Interviewer: The target is a J domain-containing protein from Aphanomyces astaci: MSSTLEQIRVHFGHTDLYKILHVKQSATESELKTAYRKQALKHNLDNADATEKFQLLCTIHAVLSNADSRALYNETGEIDADTSADTKSFNDW

The starting design is a 75-residue minibinder: SPSKRLGRFMGNILMVFEGEPELSVEELARRVADFAIRLARFQYPHLSEEELEEAREKLVEKFRKAIEERRRRRQ

Where does it sit?

Designer: Its first two helices lie against a helical face of the target that includes Tyr36, Phe54 and Gln55. Several binder side chains also meet Phe90 and Trp93 in the target's tail. All structures and binding outcomes here are computed, with no measured affinities behind them.

Interviewer: What does I37A do?

Designer: It is predicted to be harmless, and the parent sequence stays. Ile37 in binder helix 2 rests on target Phe90. Alanine gives up that contact, which seems dispensable.

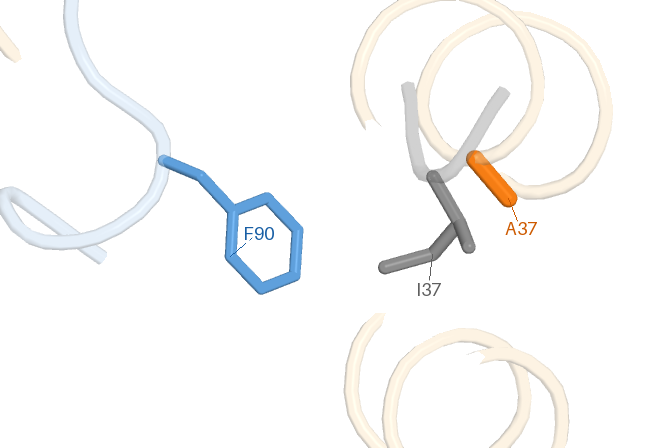
I37A near target Phe90, with the old side chain gray, the new one orange and target residues blue. Only one of the repeated predictions is pictured each time, with dashes for its possible hydrogen bonds; the text goes by what most predictions agree on, which may be fewer bonds.

Interviewer: And L6F/L59M?

Designer: Predicted affinity is about the same, so neither is kept. Both binder positions still touch target Trp93, and Met59 also reaches Phe90. These hydrophobic swaps appear to do much the same job.

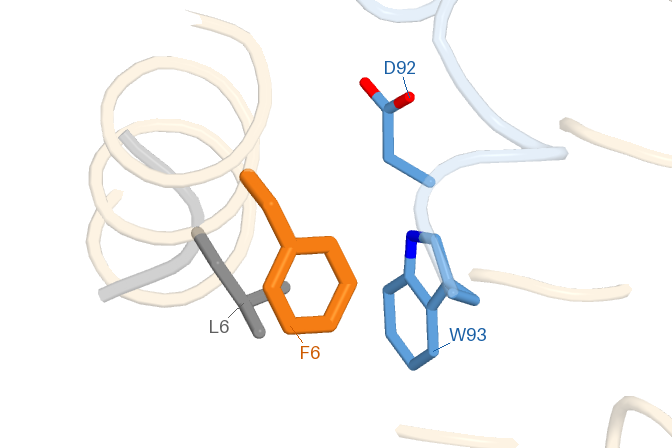
L6F with target Asp92 and Trp93.

Interviewer: What about P2D/E18K?

Designer: The pair is expected to hurt and is dropped. Binder Glu18 forms a salt bridge with target Lys33, while Pro2 only grazes Asp92. The variant has no reliable modelled placement. Both substitutions could bring like charges together, but their effects can't be separated.

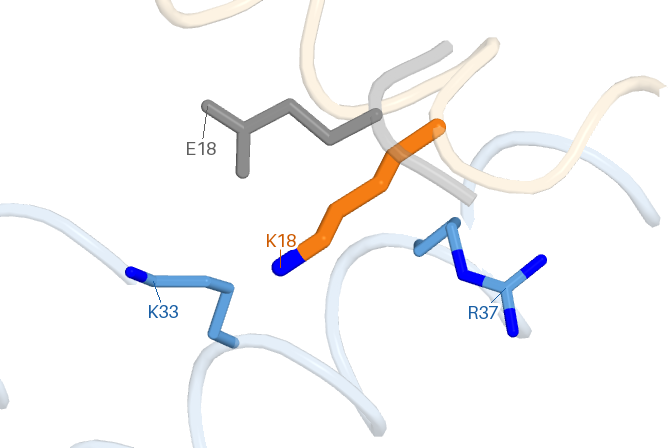
E18K with target Lys33 and Arg37.

Interviewer: How does Y44T fare?

Designer: It is level by the score and isn't adopted. Tyr44, in a binder loop, lies against target Ser89, Phe90 and Asn91, with hydrogen bonds to Ser89 and the Phe90 backbone. Threonine keeps none of this, and the contacts don't explain why that costs so little.

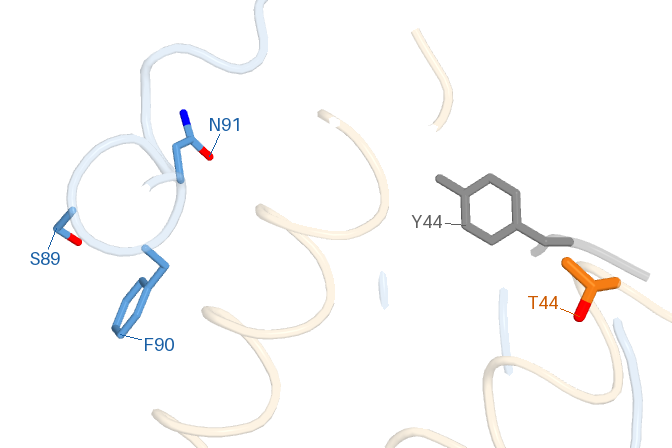
Y44T with target Ser89, Phe90 and Asn91.

Interviewer: And the charge reversal K62E?

Designer: Predicted affinity hardly moves, leaving the parent sequence in place. Lys62 in binder helix 3 only brushes target Trp93, so there is probably little for glutamate to disrupt.

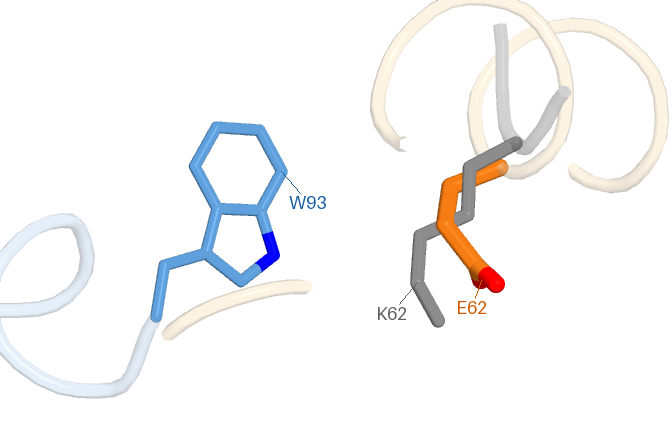
K62E beside target Trp93.

Interviewer: What happens with R8F/Q43N?

Designer: It is superior by the score and becomes the parent sequence. Binder position 8 trades a salt bridge with target Asp86 for a ring lying on Cys58, Ala62 and Thr87. Asn43 keeps the hydrogen bond to target Gln55 but leaves Thr51. The binder shifts, and its Ser3 now bonds to the backbone of target Phe90. Covering a weakly polar patch with phenylalanine is a plausible gain, though neither substitution is tested alone.

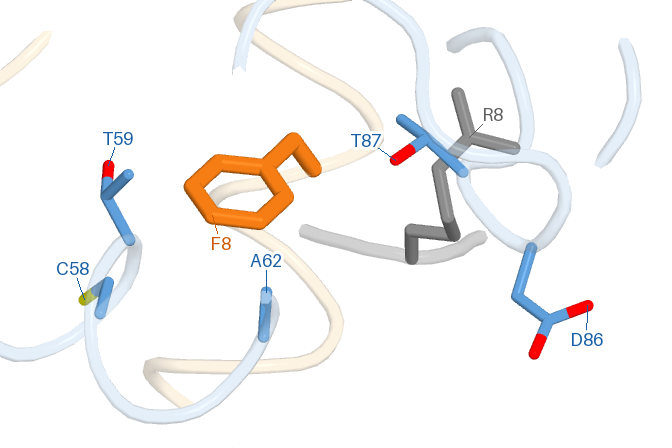
R8F with target Cys58, Thr59, Ala62, Asp86 and Thr87.

Interviewer: Then F8L/F42W?

Designer: This is predicted to be harmful and is discarded. In the parent sequence, binder Phe8 covers that patch and Phe42 sits on target Ala48, Thr51 and Glu52. The variant can't be placed with confidence, so whether leucine is too small or tryptophan too bulky remains open.

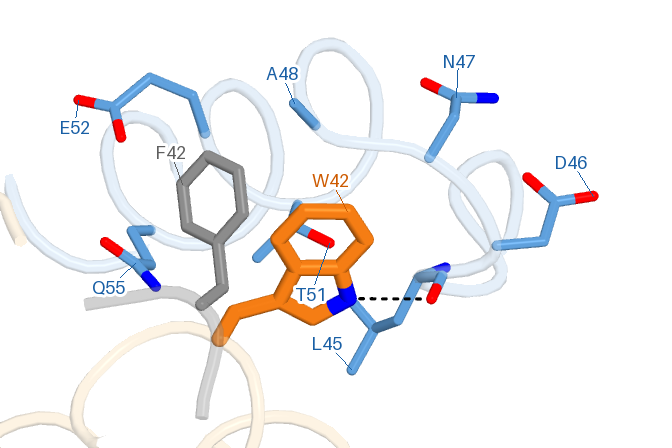
F42W with target Leu45, Asp46, Asn47, Ala48, Thr51, Glu52 and Gln55.

Interviewer: What does L39Y bring?

Designer: Lower predicted affinity, so leucine stays. Leu39 in binder helix 2 touches target Leu45 and Gln55. Tyrosine leaves Leu45, meets Thr51 and hydrogen-bonds to Gln55, while binder Phe9 loses Gln55 and Cys58 for Phe54. The larger ring may disturb its neighbors more than its hydrogen bond repays.

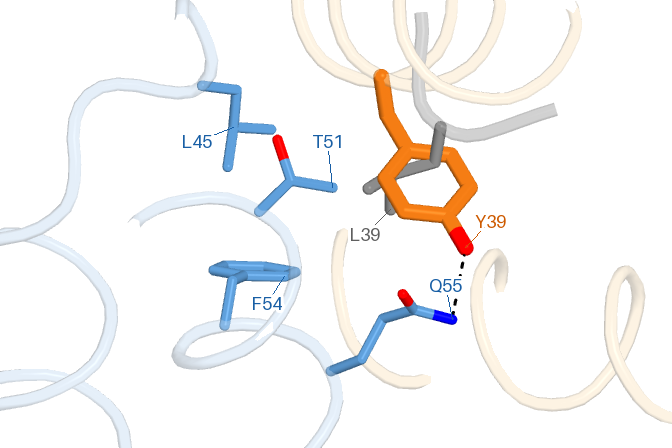
L39Y with target Leu45, Thr51, Phe54 and Gln55.

Interviewer: And F8S/E18Q?

Designer: The pair is inferior by the score and is set aside. Binder Ser8 abandons the patch around target Cys58, the pose shifts, and binder Ser3 loses its bonds to target Phe90. Position 18 only skims target Lys33 and Arg37 either way. Losing the ring seems the likelier cause, though the lost charge may contribute.

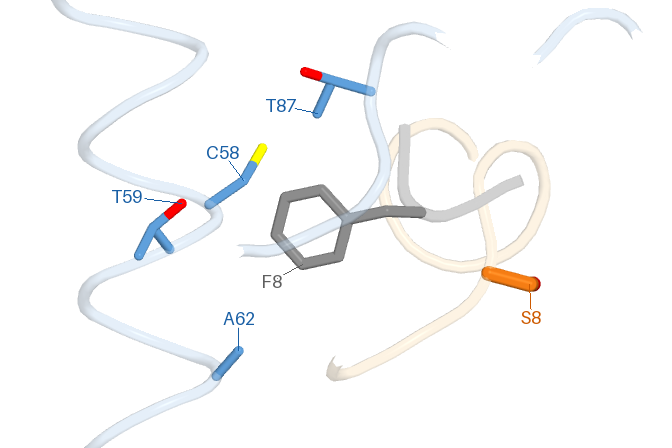
F8S with target Cys58, Thr59, Ala62 and Thr87.

Interviewer: What about A55L?

Designer: Predicted affinity is much higher, and this becomes the parent sequence. Ala55 in binder helix 3 has no lasting target contact in the shifted pose, whereas leucine reaches target Phe90. Binder Ser3 also gains hydrogen bonds to target Asn91, and binder Arg5 to target Gln55. The longer hydrophobic side chain probably fills space beside the ring and steadies the tail.

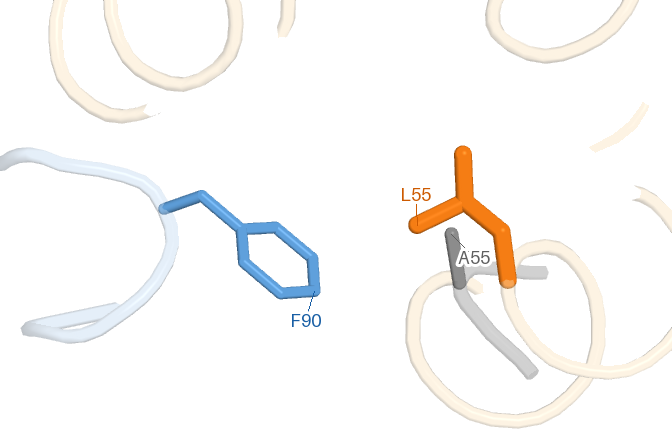
A55L with target Phe90.

Interviewer: How does N12Q/V16L do?

Designer: It is expected to help, and both substitutions in helix 1 are carried forward. Binder Gln12 keeps asparagine's backbone hydrogen bond to target Tyr36 and its contact with Cys58, adding hydrogen bonds to Tyr36 and His61. Binder Leu16 retains valine's hold on target Tyr36 and Leu41 and extends to Arg37 and Phe54. Extra reach may suit both positions, but the credit can't be divided.

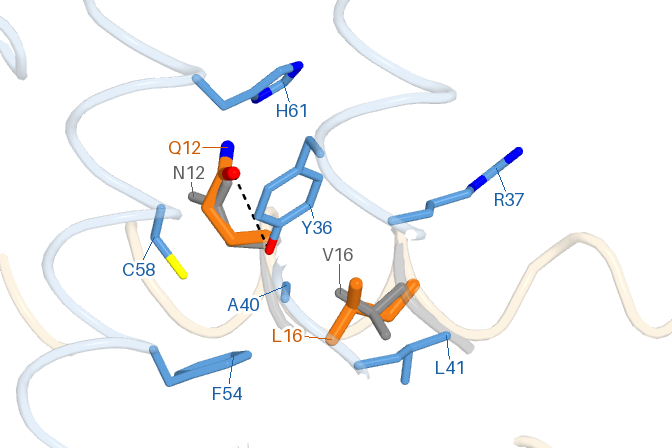
V16L and N12Q with target Tyr36, Arg37, Ala40, Leu41, Phe54, Cys58 and His61.

Interviewer: And L39V/F42V?

Designer: Predicted affinity is lower, and the pair is dropped. Binder Val39 still touches target Gln55 and adds Phe54. Binder Val42 keeps only target Thr51, losing phenylalanine's contacts with Ala48 and Glu52.

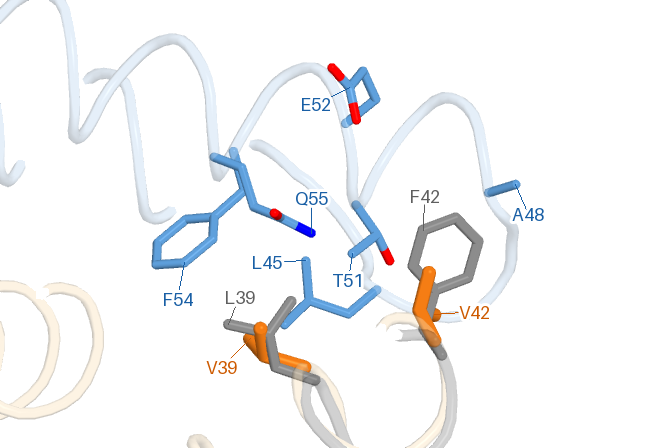
L39V and F42V with target Leu45, Ala48, Thr51, Glu52, Phe54 and Gln55.

Interviewer: What about F42V alone?

Designer: It too is predicted to be harmful, so binder Phe42 stays. Valine again loses target Ala48 and Glu52, suggesting it covers too little of that helix. This could account for the previous step without implicating L39V.

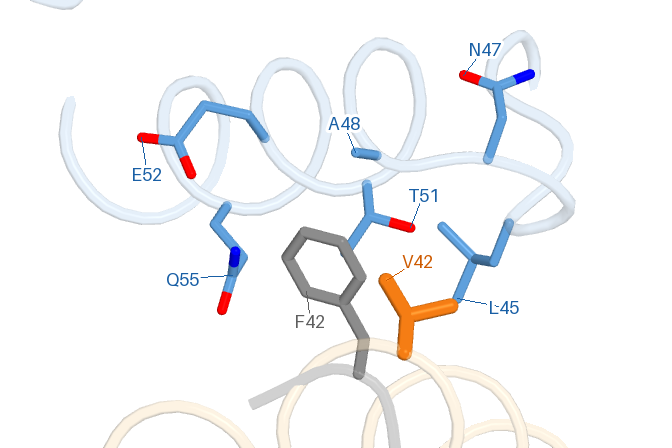
F42V with target Leu45, Asn47, Ala48, Thr51, Glu52 and Gln55.

Interviewer: And Q12N/F42K?

Designer: That pair is far inferior by the score and isn't kept. Binder Asn12 loses the added hydrogen bonds to target Tyr36 and His61, and binder Lys42 touches only target Thr51. Bonds to target Gln55, Asn91 and Trp93 disappear elsewhere. Weakening two separate patches may explain the size of the drop.

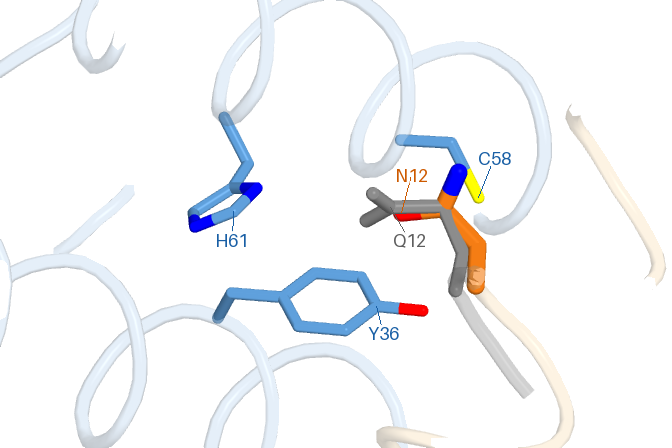
Q12N with target Tyr36, Cys58 and His61.

Interviewer: What does K58R change?

Designer: Little in predicted affinity, so the parent sequence stands. Lysine and arginine at this position in binder helix 3 both lean on target Phe90, presumably through their long stems.

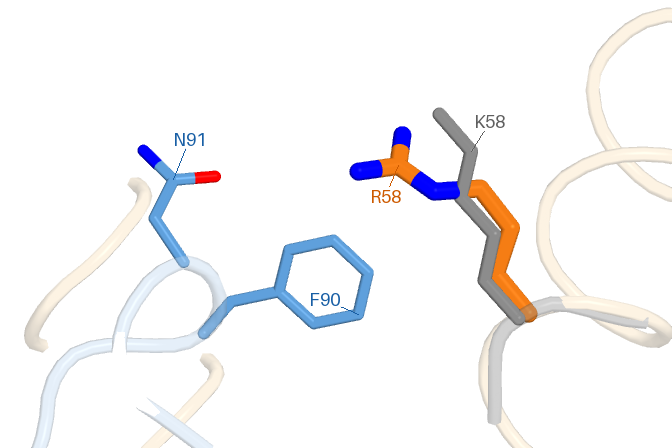
K58R with target Phe90 and Asn91.

Interviewer: And Y44N/K58R together?

Designer: The combination is expected to hurt badly and is discarded. Binder Arg58 now loses target Phe90, and binder Ser3 loses its bond to the backbone of target Asn91. Since K58R alone is tolerated, Y44N or the pairing is suspect. Yet neither Tyr44 nor Asn44 holds a steady target contact here, so any effect is probably indirect.

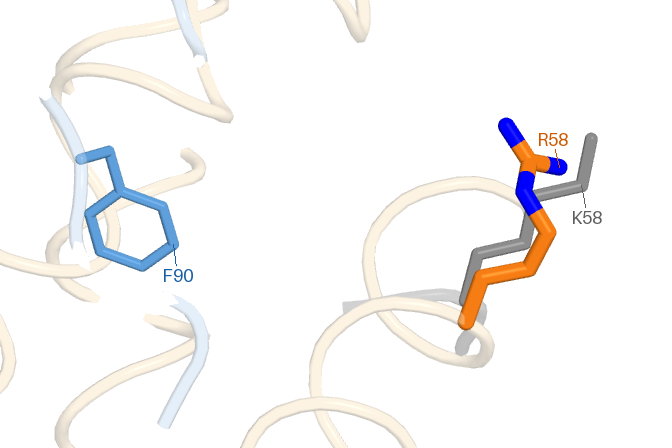
K58R with target Phe90.

Interviewer: How about S3D/I13M?

Designer: It is inferior by the score, and neither is retained. Binder Asp3 keeps the backbone-to-backbone bond with target Phe90, but trades serine's other bonds to the tail's backbone for contacts along Ser89 to Asn91 and a bond to Asn91 itself. Binder Met13 touches target Phe54 as isoleucine does. A small hydroxyl may suit that backbone better than a carboxylate, though methionine could share the blame.

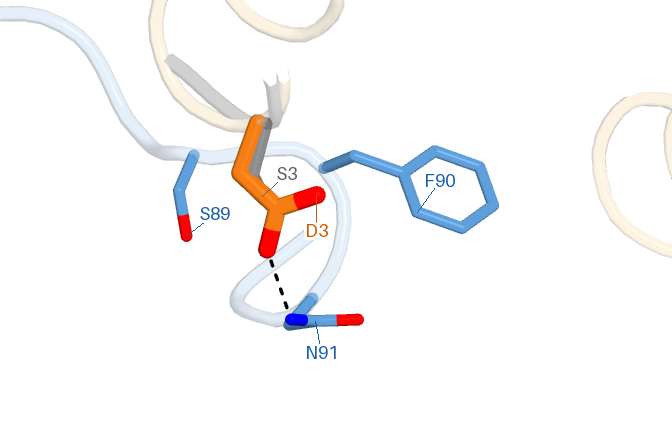
S3D with target Ser89, Phe90 and Asn91.

Interviewer: What happens with M10F?

Designer: Predicted affinity falls sharply, so methionine stays. Met10 in binder helix 1 touches both Phe90 and Trp93 of the target, while phenylalanine keeps only Phe90. Hydrogen bonds from binder Ser3 and Arg5 are also lost. A flexible chain likely fits against both rings where a rigid one can't.

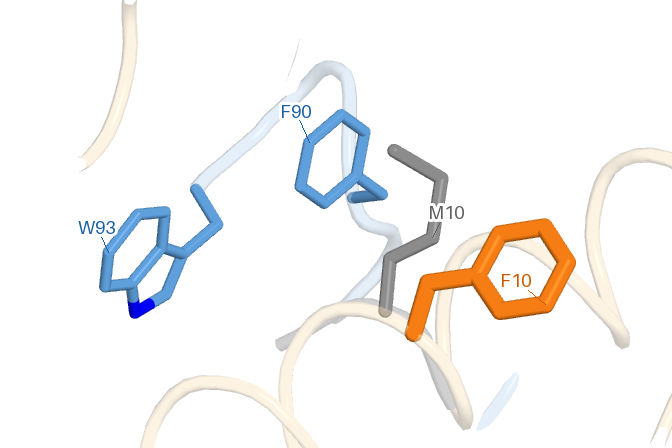
M10F with target Phe90 and Trp93.

Interviewer: And N43Q/Y44N?

Designer: The pair is predicted to be harmless but isn't adopted. Either amide at binder position 43 hydrogen-bonds to target Gln55, and position 44 remains without a stable contact. So Asn44 can be tolerated, and the contacts leave its poor showing with K58R unexplained.

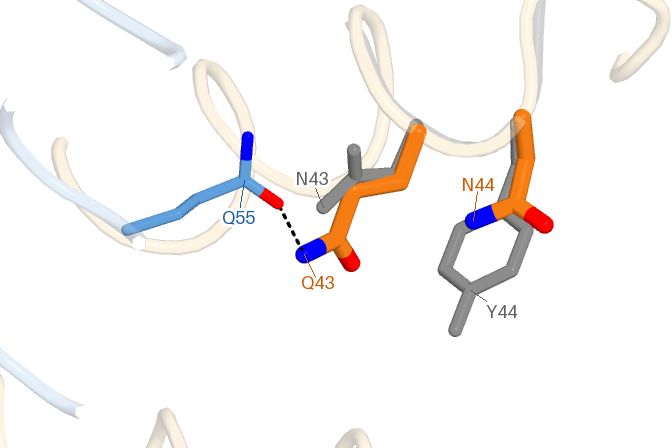
N43Q and Y44N with target Gln55.

Interviewer: Which design is best overall?

Designer: The one carrying R8F/N12Q/V16L/Q43N/A55L, which has a confidently modelled interface and much higher predicted affinity than the start: SPSKRLGFFMGQILMLFEGEPELSVEELARRVADFAIRLARFNYPHLSEEELEELREKLVEKFRKAIEERRRRRQ

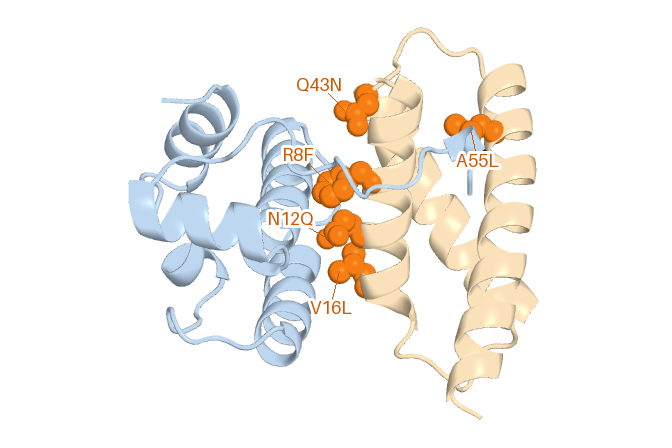
The whole final complex, with the target pale blue, the binder pale orange and side chains that differ from the start as orange spheres.

Interviewer: What does this target want from a binder?

Designer: The predictions favor hydrophobic support for target Phe90 and Trp93, with leucine at binder position 55 and flexible methionine at 10. On the target's helices, they favor binder Phe42 across Ala48, Thr51 and Glu52. Those three choices have single substitutions behind them.

Paired changes support binder Phe8 over target Cys58 and Ala62, binder Gln12 bonding to target Tyr36 and His61, and binder Leu16 against target Leu41 and Phe54. They also suggest keeping binder Ser3 along the tail's backbone, while either amide at 43 can meet target Gln55.

The predictions argue against phenylalanine at binder position 10, tyrosine at 39 and valine at 42. More tentatively, they disfavor shrinking position 8, putting lysine at 18 or 42, and combining Asn44 with Arg58.